# Mutating a minibinder against a Streptomyces kinase

The binder covers a mostly helical surface of a Streptomyces serine/threonine protein kinase, where nonpolar side chains lie among glutamines, histidines and arginines.

Target sequence: MTGQSDADGVTGGCARCGPAYLELLALSYNAPERQPHHQLLVDSYSVQHPGGEDPVATQRLSICLMTLYLFLERGADPQHGPQLHRRMVHRARFTRLEPHPSAQDLHKKLTAADVAAADATEYGKQLRAWAGDVWDAWREHHAQVRAWTDASLS

The binder has 90 residues and four helices.

Starting sequence: SEEAAIARLVMAADYLEKVIARARREPDEDADPEEEREIERKEERVIRLARRALREGKVDRRIADYLVWLIENHLYDAAEEYLREVLRRS

Co-folded model of the target and the binder:
């Protein structure tokens, strides 16, 4: 798995998402046409699976939300995502956003499983739709994420 | 599988080298050069430590998956700390 396991308790989320994400991740490394979307893939999965309350998971979630904001609202090219992402992580530490959307709200639309199943020629479009669904699930926190992002890049 | 997880870690380290190379070829004129060098030094250390852990046979499936997770999210301080712990194991 690409992150912390939830093996200690609850199985009820997206059982197909982990394997689907790992498949997409491997394809993203190996297919030049997918590499420009790599950060969007990582961010979409990460914010759909926010993990625990530890500082590492908290920073991961915050940074991934910040890059989604840049990609979806500010027109940033996902190809430049790694440079923006690494700079923001270097500059700041973020507090935990609360409350999180429920797992039901996070998974009610597109998931990694849907993207993996879609026609490969639609990959970029499907990724953006998935990112949009997940970003929308975090709408209570949009203002905070925007403020963090603007402060980190100023 | 363990083989697949290890392969993903190798791919992540290779991808991170591509990120560094791109930043050097296409420097961001508005970026702080000293900050960029600090980030690059962290990235280079993470790559070296990950490759060393792989060479020494200290990476299993769970370690590989967690390292990929840290690297892909650019959590380099956490990745370096974790790698140094992995390398301390006998």
């Amino acid at each position: 798995m690409t992150g912390q396991s939830d093996a200690d308790g609850v199985t009820g989320g997206c059982a197909r998402c982990g394997p689907a994400y790992l498949e997409l991740l491997a394809l993203s490394y190996n297919a030049p046409e997918r590499q420009p979307h790599h950060q969007l893939l990582v961010d979409s999965y990460s914010v759909q699976h926010p993990g625990g309350e530890d500082p590492v998971a908290t920073q991961r979630l915050s940074i991934c939300l910040m890059t989604l904001y840049l990609f979806l609202e500010r027109g940033a090219d996902p190809q430049h995502g790694p440079q923006l992402h690494r700079r923001m992580v270097h500059r700041a530490r973020f507090t935990r956003l609360e409350p999180h959307p429920s797992a039901q709200d996070l998974h009610k639309k597109l998931t990694a499983a849907d993207v993996a199943a879609a026609d490969a020629t639609e990959y970029g479009k499907q990724l953006r739709a998935w990112a949009g669904d997940v970003w929308d699930a975090w709408r209570e926190h949009h203002a905070q994420v925007r403020a963090w992002t603007d402060a980190s890049l100023s | 599988s363990e083989e697949a997880a290890i392969a993903r870690l190798v791919m992540a380290a290779d991808y991170l080298e591509k990120v560094i190379a791109r930043a050097r070829r296409e420097p961001d004129e508005d970026a702080d050069p000293e900050e960029e060098r600090e980030i690059e030094r962290k990235e280079e250390r993470v790559i070296r430590l990950a490759r060393r852990a792989l060479r020494e046979g200290k990476v299993d499936r769970r370690i590989a998956d967690y390292l990929v997770w840290l690297i892909e999210n650019h959590l380099y301080d956490a990745a370096e700390e974790y790698l140094r712990e992995v390398l301390r194991r006998s």

At the start, binder helix 1 lies against the target's Leu22, Tyr29 and Pro82, helix 2 faces its Arg86, His90 and Arg91, and helix 3 reaches its Val42, Val56 and Arg60. All structures and changes in binding here come from computation, not measurement. Each step mutates the parent, meaning the best binder so far, and is compared with it.

## Step 1

Q: What does Glu72Thr + Leu75Arg do, in helix 3 and the following loop?

A: Predicted affinity is far lower. In the parent, Glu72 hydrogen-bonds to target Tyr29 and His38, while Leu75 grazes target Val56, Gln59, Arg60 and Val89. The variant cannot be placed reliably. A positive charge near target Arg60 may be unfavorable, but either mutation could be responsible.

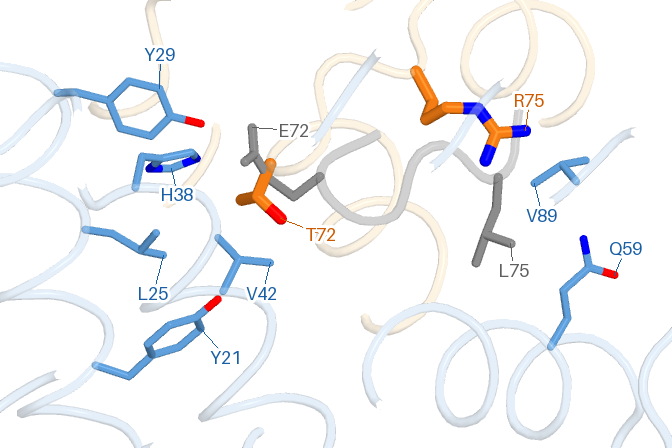
Glu72Thr + Leu75Arg, with old side chains gray, new ones orange, and target residues including Tyr29, His38 and Val89 blue. Only one of the repeated predictions is pictured each time, with dashes for its possible hydrogen bonds; a bond that most other predictions lack is treated as absent in the text.

## Step 2

Q: How does Ala78Glu fare in helix 4?

A: It is predicted to be harmless, but no better. Glutamate trades a faint contact with target Val56 for a salt bridge to target Arg93. That arginine already pairs with binder Asp77, so another acid may add little.

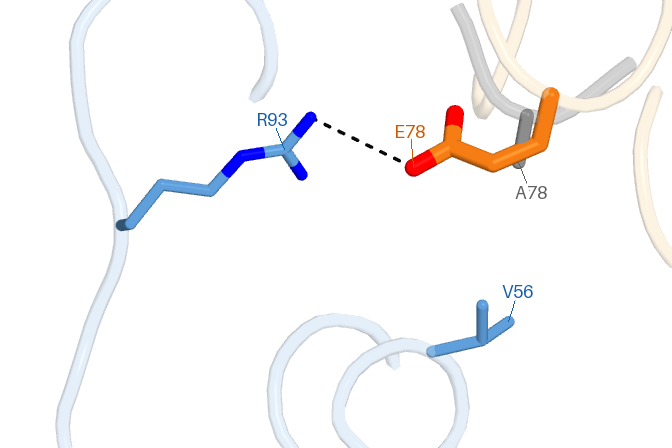
Ala78Glu beside target Val56 and Arg93.

## Step 3

Q: What follows from Arg61Trp in helix 3?

A: The variant comes out behind in the prediction. Arginine only brushes target Met1, whereas tryptophan rests against target Tyr21, Leu22 and Leu25, with the binder in a different pose. The large ring may favor this nonpolar patch at the expense of the original fit.

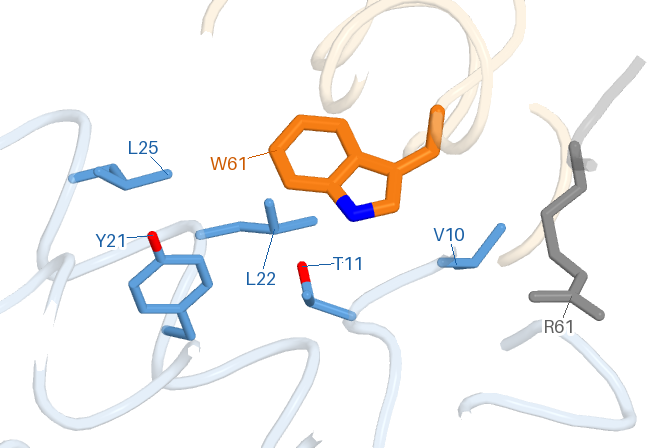
Arg61Trp near target Tyr21, Leu22 and Leu25, with the old binder laid onto the new pose.

## Step 4

Q: How does Ala31Gln + Ile39Pro, in the first loop and helix 2, compare?

A: The pair is predicted to diminish binding. Position 31 loses a marginal contact with target Arg87, and position 39 no longer sits against target Arg86 and His90. Nearby salt bridges also rearrange. Proline tends to disrupt helices, making it the likelier cause, though it is not tested alone.

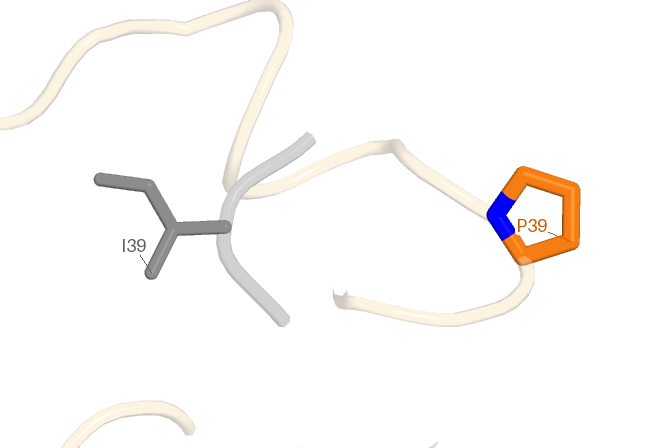
Ile39Pro, with the old binder laid onto the new pose and no target residue close enough to draw.

## Step 5

Q: What happens with Arg22Ala + Glu35Phe, in helices 1 and 2?

A: This is predicted to be very harmful, and the modelled pose is uncertain. The parent's Arg22 touches target Gln79, while its Glu35 lies along target His90 and forms a salt bridge with Arg91. Phenylalanine cannot make that charge pair, a plausible cost, although the two mutations are not separated.

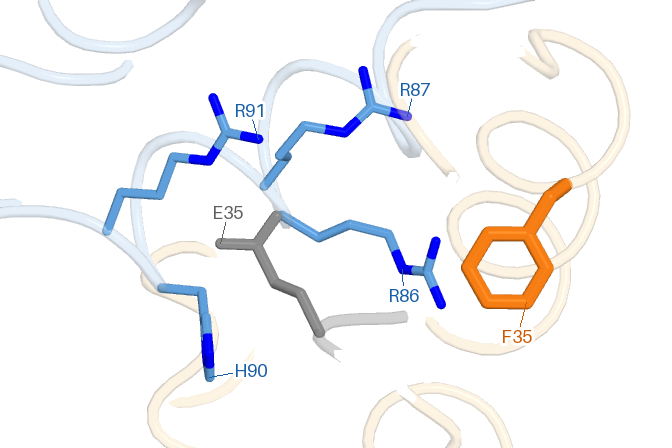
Glu35Phe near target Arg86, Arg87, His90 and Arg91, with the variant laid onto the parent's pose.

## Step 6

Q: Does Leu70Tyr in helix 3 alter binding?

A: Predicted affinity is about the same. Both side chains only skim target Val56, suggesting a peripheral position. Contacts gained elsewhere, including binder Met11 with target Ala26, bring no clear benefit.

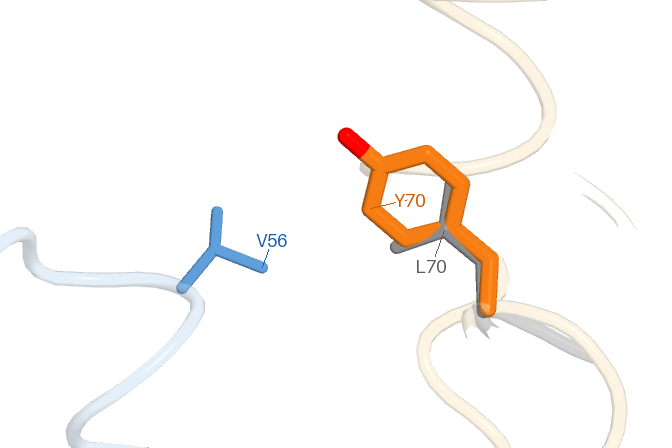
Leu70Tyr beside target Val56.

## Step 7

Q: What about Ala23Gly + Tyr66Phe, in helices 1 and 3?

A: The variant comes out level in the prediction. Ala23 has a glancing contact with target Arg86, as Tyr66 does with target Met1 and Val56. Neither replacement holds a steady contact, but there is probably little to lose.

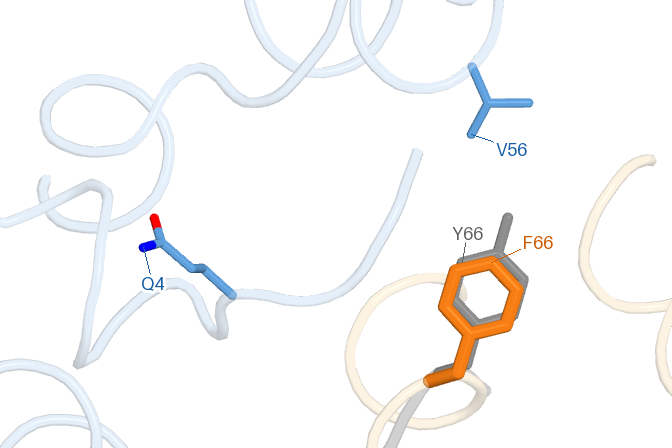
Tyr66Phe with target Gln4 and Val56.

## Step 8

Q: How does Lys18Leu + Leu75Lys fare, in helix 1 and the last loop?

A: It falls far behind in the prediction, without a trustworthy pose. Both original residues make only light contact, Lys18 with target Gln35 and Leu75 with the surface around target Arg60 and Val89. As in step 1, a positive charge at 75 accompanies a large loss. Repulsion from Arg60 would fit both results, though neither isolates it.

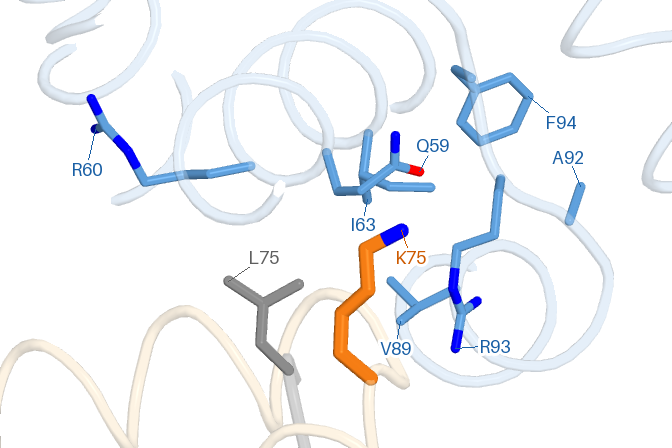
Leu75Lys near target Gln59, Arg60, Val89 and Arg93, with the variant laid onto the parent's pose.

## Step 9

Q: What does Asp28Leu do in the first loop?

A: It is predicted to boost binding, and the variant becomes the parent. Aspartate's salt bridge to target Arg87 gives way to leucine nestling against target His80, Gln83 and Leu84. Binder Asp30 takes over the bridge, while binder Ala23 and the Glu26 backbone engage target Gln83. Leucine appears to anchor the loop without sacrificing the charge pairing.

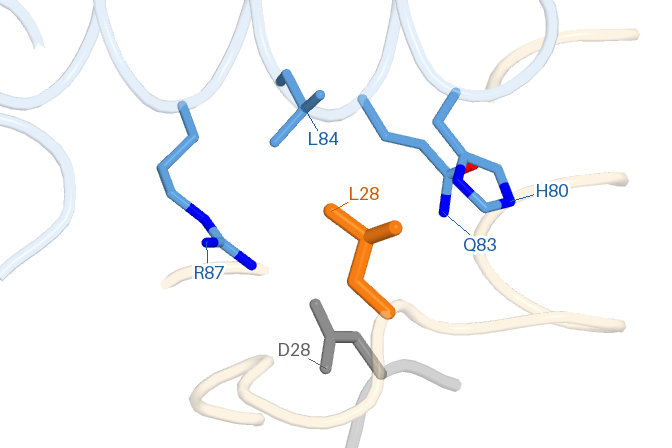
Asp28Leu with target His80, Gln83, Leu84 and Arg87.

## Step 10

Q: What is the effect of Trp69Asp + Glu72Ile in helix 3?

A: The pair is predicted to be helpful, and both mutations are carried forward. Tryptophan spreads across target Val10, Val56, Ala57 and Arg60, whereas aspartate forms a salt bridge with Arg60. At 72, isoleucine gives up hydrogen bonds to target Tyr29 and His38 and fits against nonpolar Leu25 and Val42. Binder Lys18 also gains a hydrogen bond to target Asn30. Each new side chain seems suited to its neighbors, but neither can take sole credit.

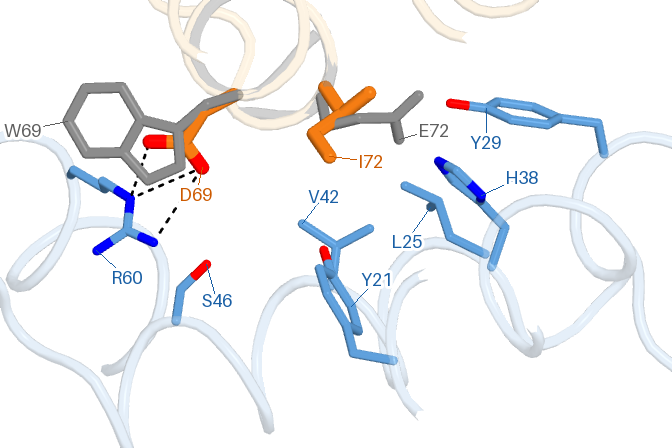
Trp69Asp + Glu72Ile with target Leu25, Tyr29, His38, Val42 and Arg60.

## Step 11

Q: Where does Asp69Val, also in helix 3, leave the design?

A: Predicted affinity hardly moves, so Asp69 stays. Valine loses the bridge to target Arg60 and meets target Thr11, while binder Asp65, Tyr66 and Asn73 gain contacts. Either these compensate or the bridge contributes little.

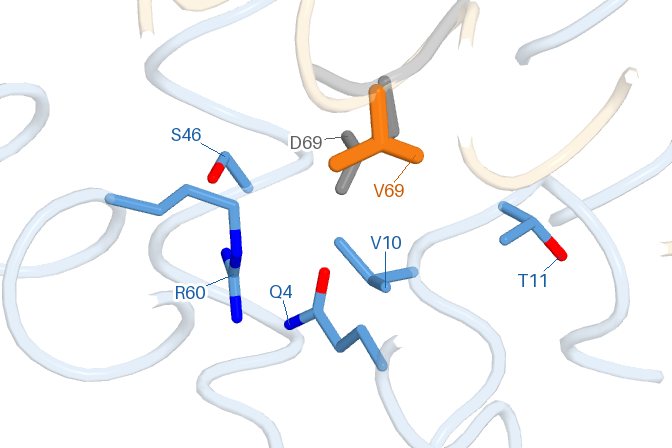
Asp69Val with target Val10, Thr11 and Arg60.

## Step 12

Q: How does Leu28Asn + Ile39Leu, in the first loop and helix 2, compare?

A: Predicted affinity is lower. Asparagine leaves the target's His80, Gln83 and Leu84, and the contacts gained by binder Ala23, Glu26 and Asp30 in step 9 disappear. Leu39 keeps target Arg86 but loses His90. A loosened loop could explain the result, although both mutations may contribute.

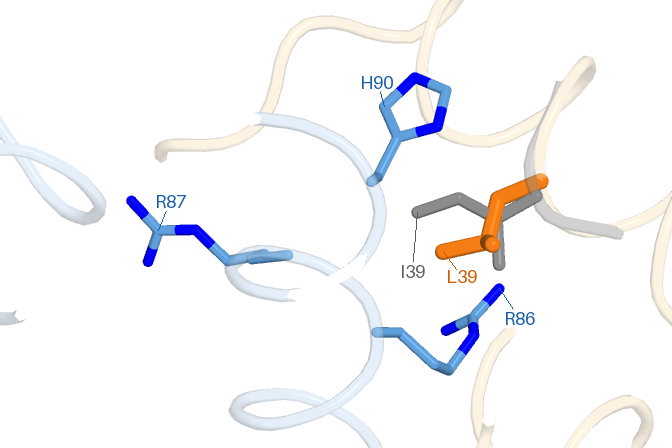
Ile39Leu beside target Arg86, Arg87 and His90.

## Step 13

Q: What comes of the loop mutations Pro27Asp + His74Gly?

A: They are predicted to be harmful. Pro27 only grazes target Gln83, and aspartate finds no lasting partner. His74 hydrogen-bonds to target Gln39 and lies against Pro82, His85 and Arg86, a space glycine cannot fill. That seems the larger loss, though removing proline may also slacken the first loop, where binder Glu26 loses its backbone hydrogen bond.

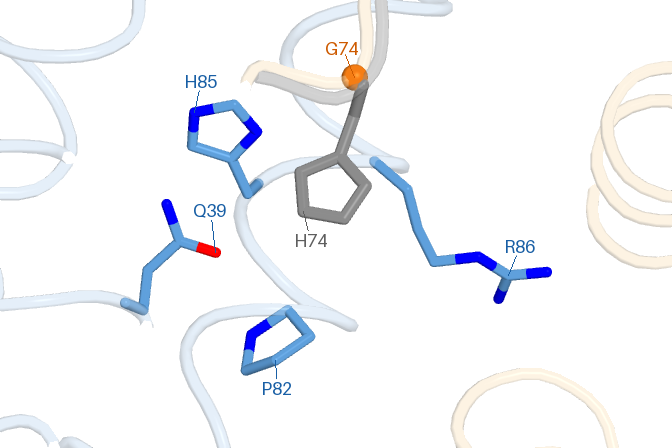
His74Gly with target Gln39, Pro82, His85 and Arg86.

## Step 14

Q: What does Arg22Ser + Ala23Asn do in helix 1?

A: The change is predicted to be neutral. Serine drops arginine's hydrogen bond to target Gln79, while asparagine makes one to target Gln83, perhaps an even trade. Arg22 looks dispensable here, which points tentatively to Glu35Phe as the trouble in step 5.

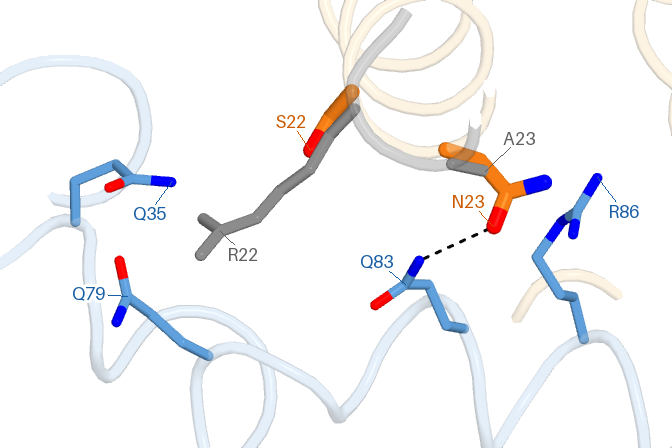
Arg22Ser + Ala23Asn with target Gln35, Gln79, Gln83 and Arg86.

## Step 15

Q: How does Ile39Ser + Leu75Met fare, in helix 2 and the last loop?

A: It trails the parent in the prediction. Serine still touches target Arg86 and hydrogen-bonds to His90, but offers less nonpolar surface. Methionine keeps target Gln59 and Arg60 while exchanging Val89 for Val56. New backbone hydrogen bonds form, but binder Asp30 loses its salt bridge. Poorer fit at either position may outweigh the added bonds.

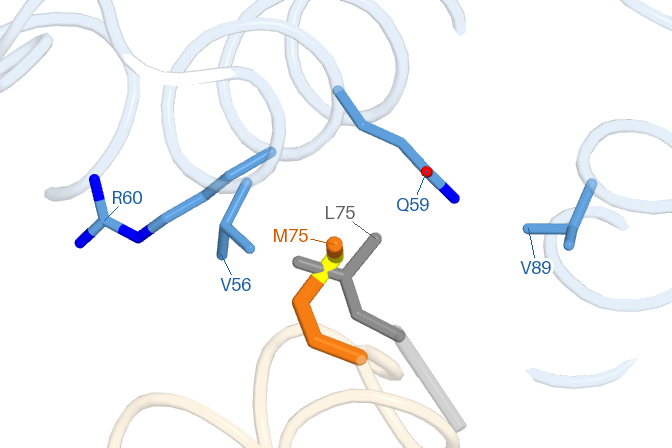
Leu75Met with target Val56, Gln59, Arg60 and Val89.

## Step 16

Q: What happens with Leu28Thr + Asn73Ile, in the first loop and helix 3?

A: Binding is predicted to diminish. Threonine keeps target Gln83 and hydrogen-bonds to Arg87, but loses His80 and Leu84. Ile73 preserves the backbone hydrogen bond to target His85 and adds contact with Arg60 and Cys64. The shrunken footprint at 28 fits steps 9 and 12, although a cost from Ile73 cannot be excluded.

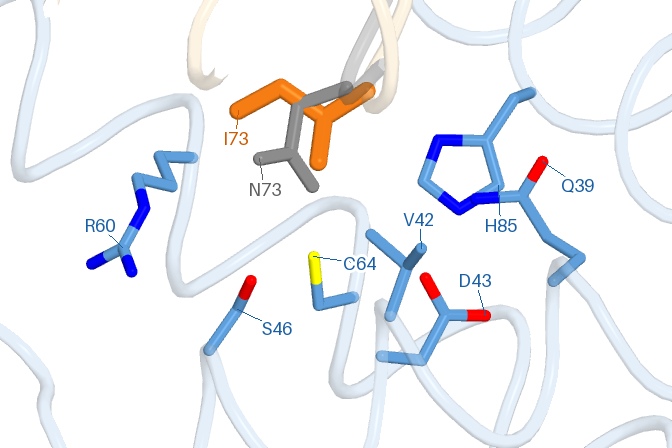
Asn73Ile among target residues including Arg60, Cys64 and His85.

## Step 17

Q: What is the effect of Tyr15Ser in helix 1?

A: It is predicted to be harmless, without a gain. Serine retains contact with target Tyr29 but not His38, and other contacts come and go across the interface. The aromatic ring appears unnecessary.

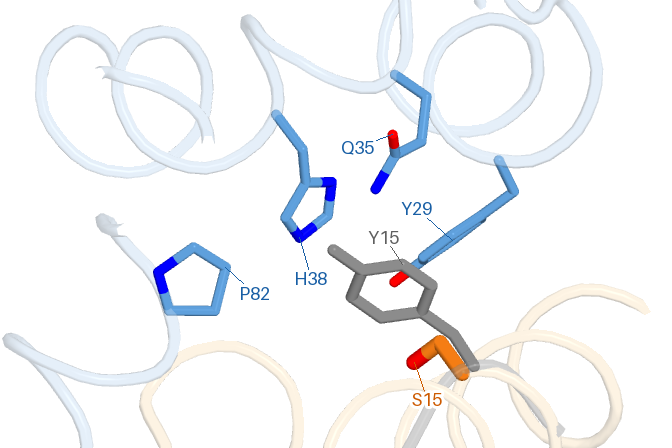
Tyr15Ser with target Tyr29, Gln35, His38 and Pro82.

## Step 18

Q: How does Ile72Ser + Tyr76Glu, in helices 3 and 4, compare?

A: The prediction puts it about even with the parent. Serine loses target Leu25 but keeps Val42, and its backbone hydrogen-bonds to target Gln39. Position 76 gives up only a faint contact with target Arg86. A large nonpolar side chain at 72 therefore seems optional in this setting.

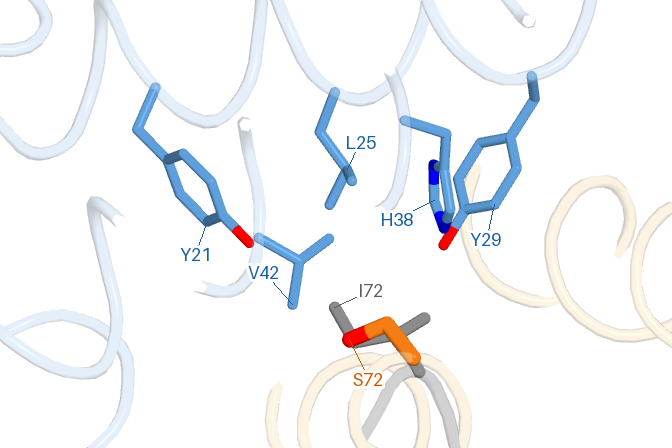
Ile72Ser with target Tyr21, Leu25, Tyr29, His38 and Val42.

## The resulting design

The best design comes from step 10 and carries Asp28Leu + Trp69Asp + Glu72Ile. It comes out far ahead of the start in the prediction, with a confidently modelled interface.

Final sequence: SEEAAIARLVMAADYLEKVIARARREPLEDADPEEEREIERKEERVIRLARRALREGKVDRRIADYLVDLIINHLYDAAEEYLREVLRRS

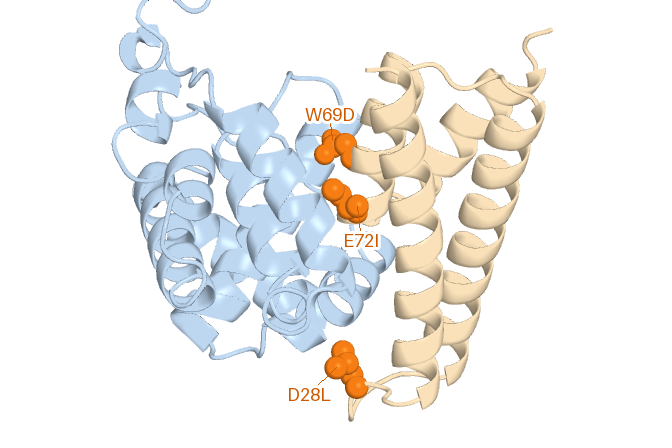
The final complex, with the target pale blue, the binder pale orange, and the side chains of Asp28Leu + Trp69Asp + Glu72Ile as orange spheres.

## What this target wants

The predictions most clearly favor leucine at binder position 28, against target His80, Gln83 and Leu84. The best design also meets the target's arginines with acids: Asp30 with Arg87, Glu35 with Arg91, Glu36 and Glu43 with Arg86, and Asp77 with Arg93.

Paired mutations suggest keeping the acid at binder position 35, nonpolar Ile39 against target Arg86 and His90, the hydrogen-bonding ring of His74 by target Gln39 and His85, and Leu75 by target Val89. Binder Asp69 and Ile72 are favored together over the original tryptophan and glutamate, though valine at 69 or serine at 72 is tolerated. Binder positions 15, 70 and 78 also accept the substitutions tried.

The predictions disfavor tryptophan at 61 and, with the uncertainty of paired mutations, a positive charge at 75, proline at 39 and small polar replacements for Leu28. An extra salt bridge or hydrogen bond does not by itself ensure higher predicted affinity.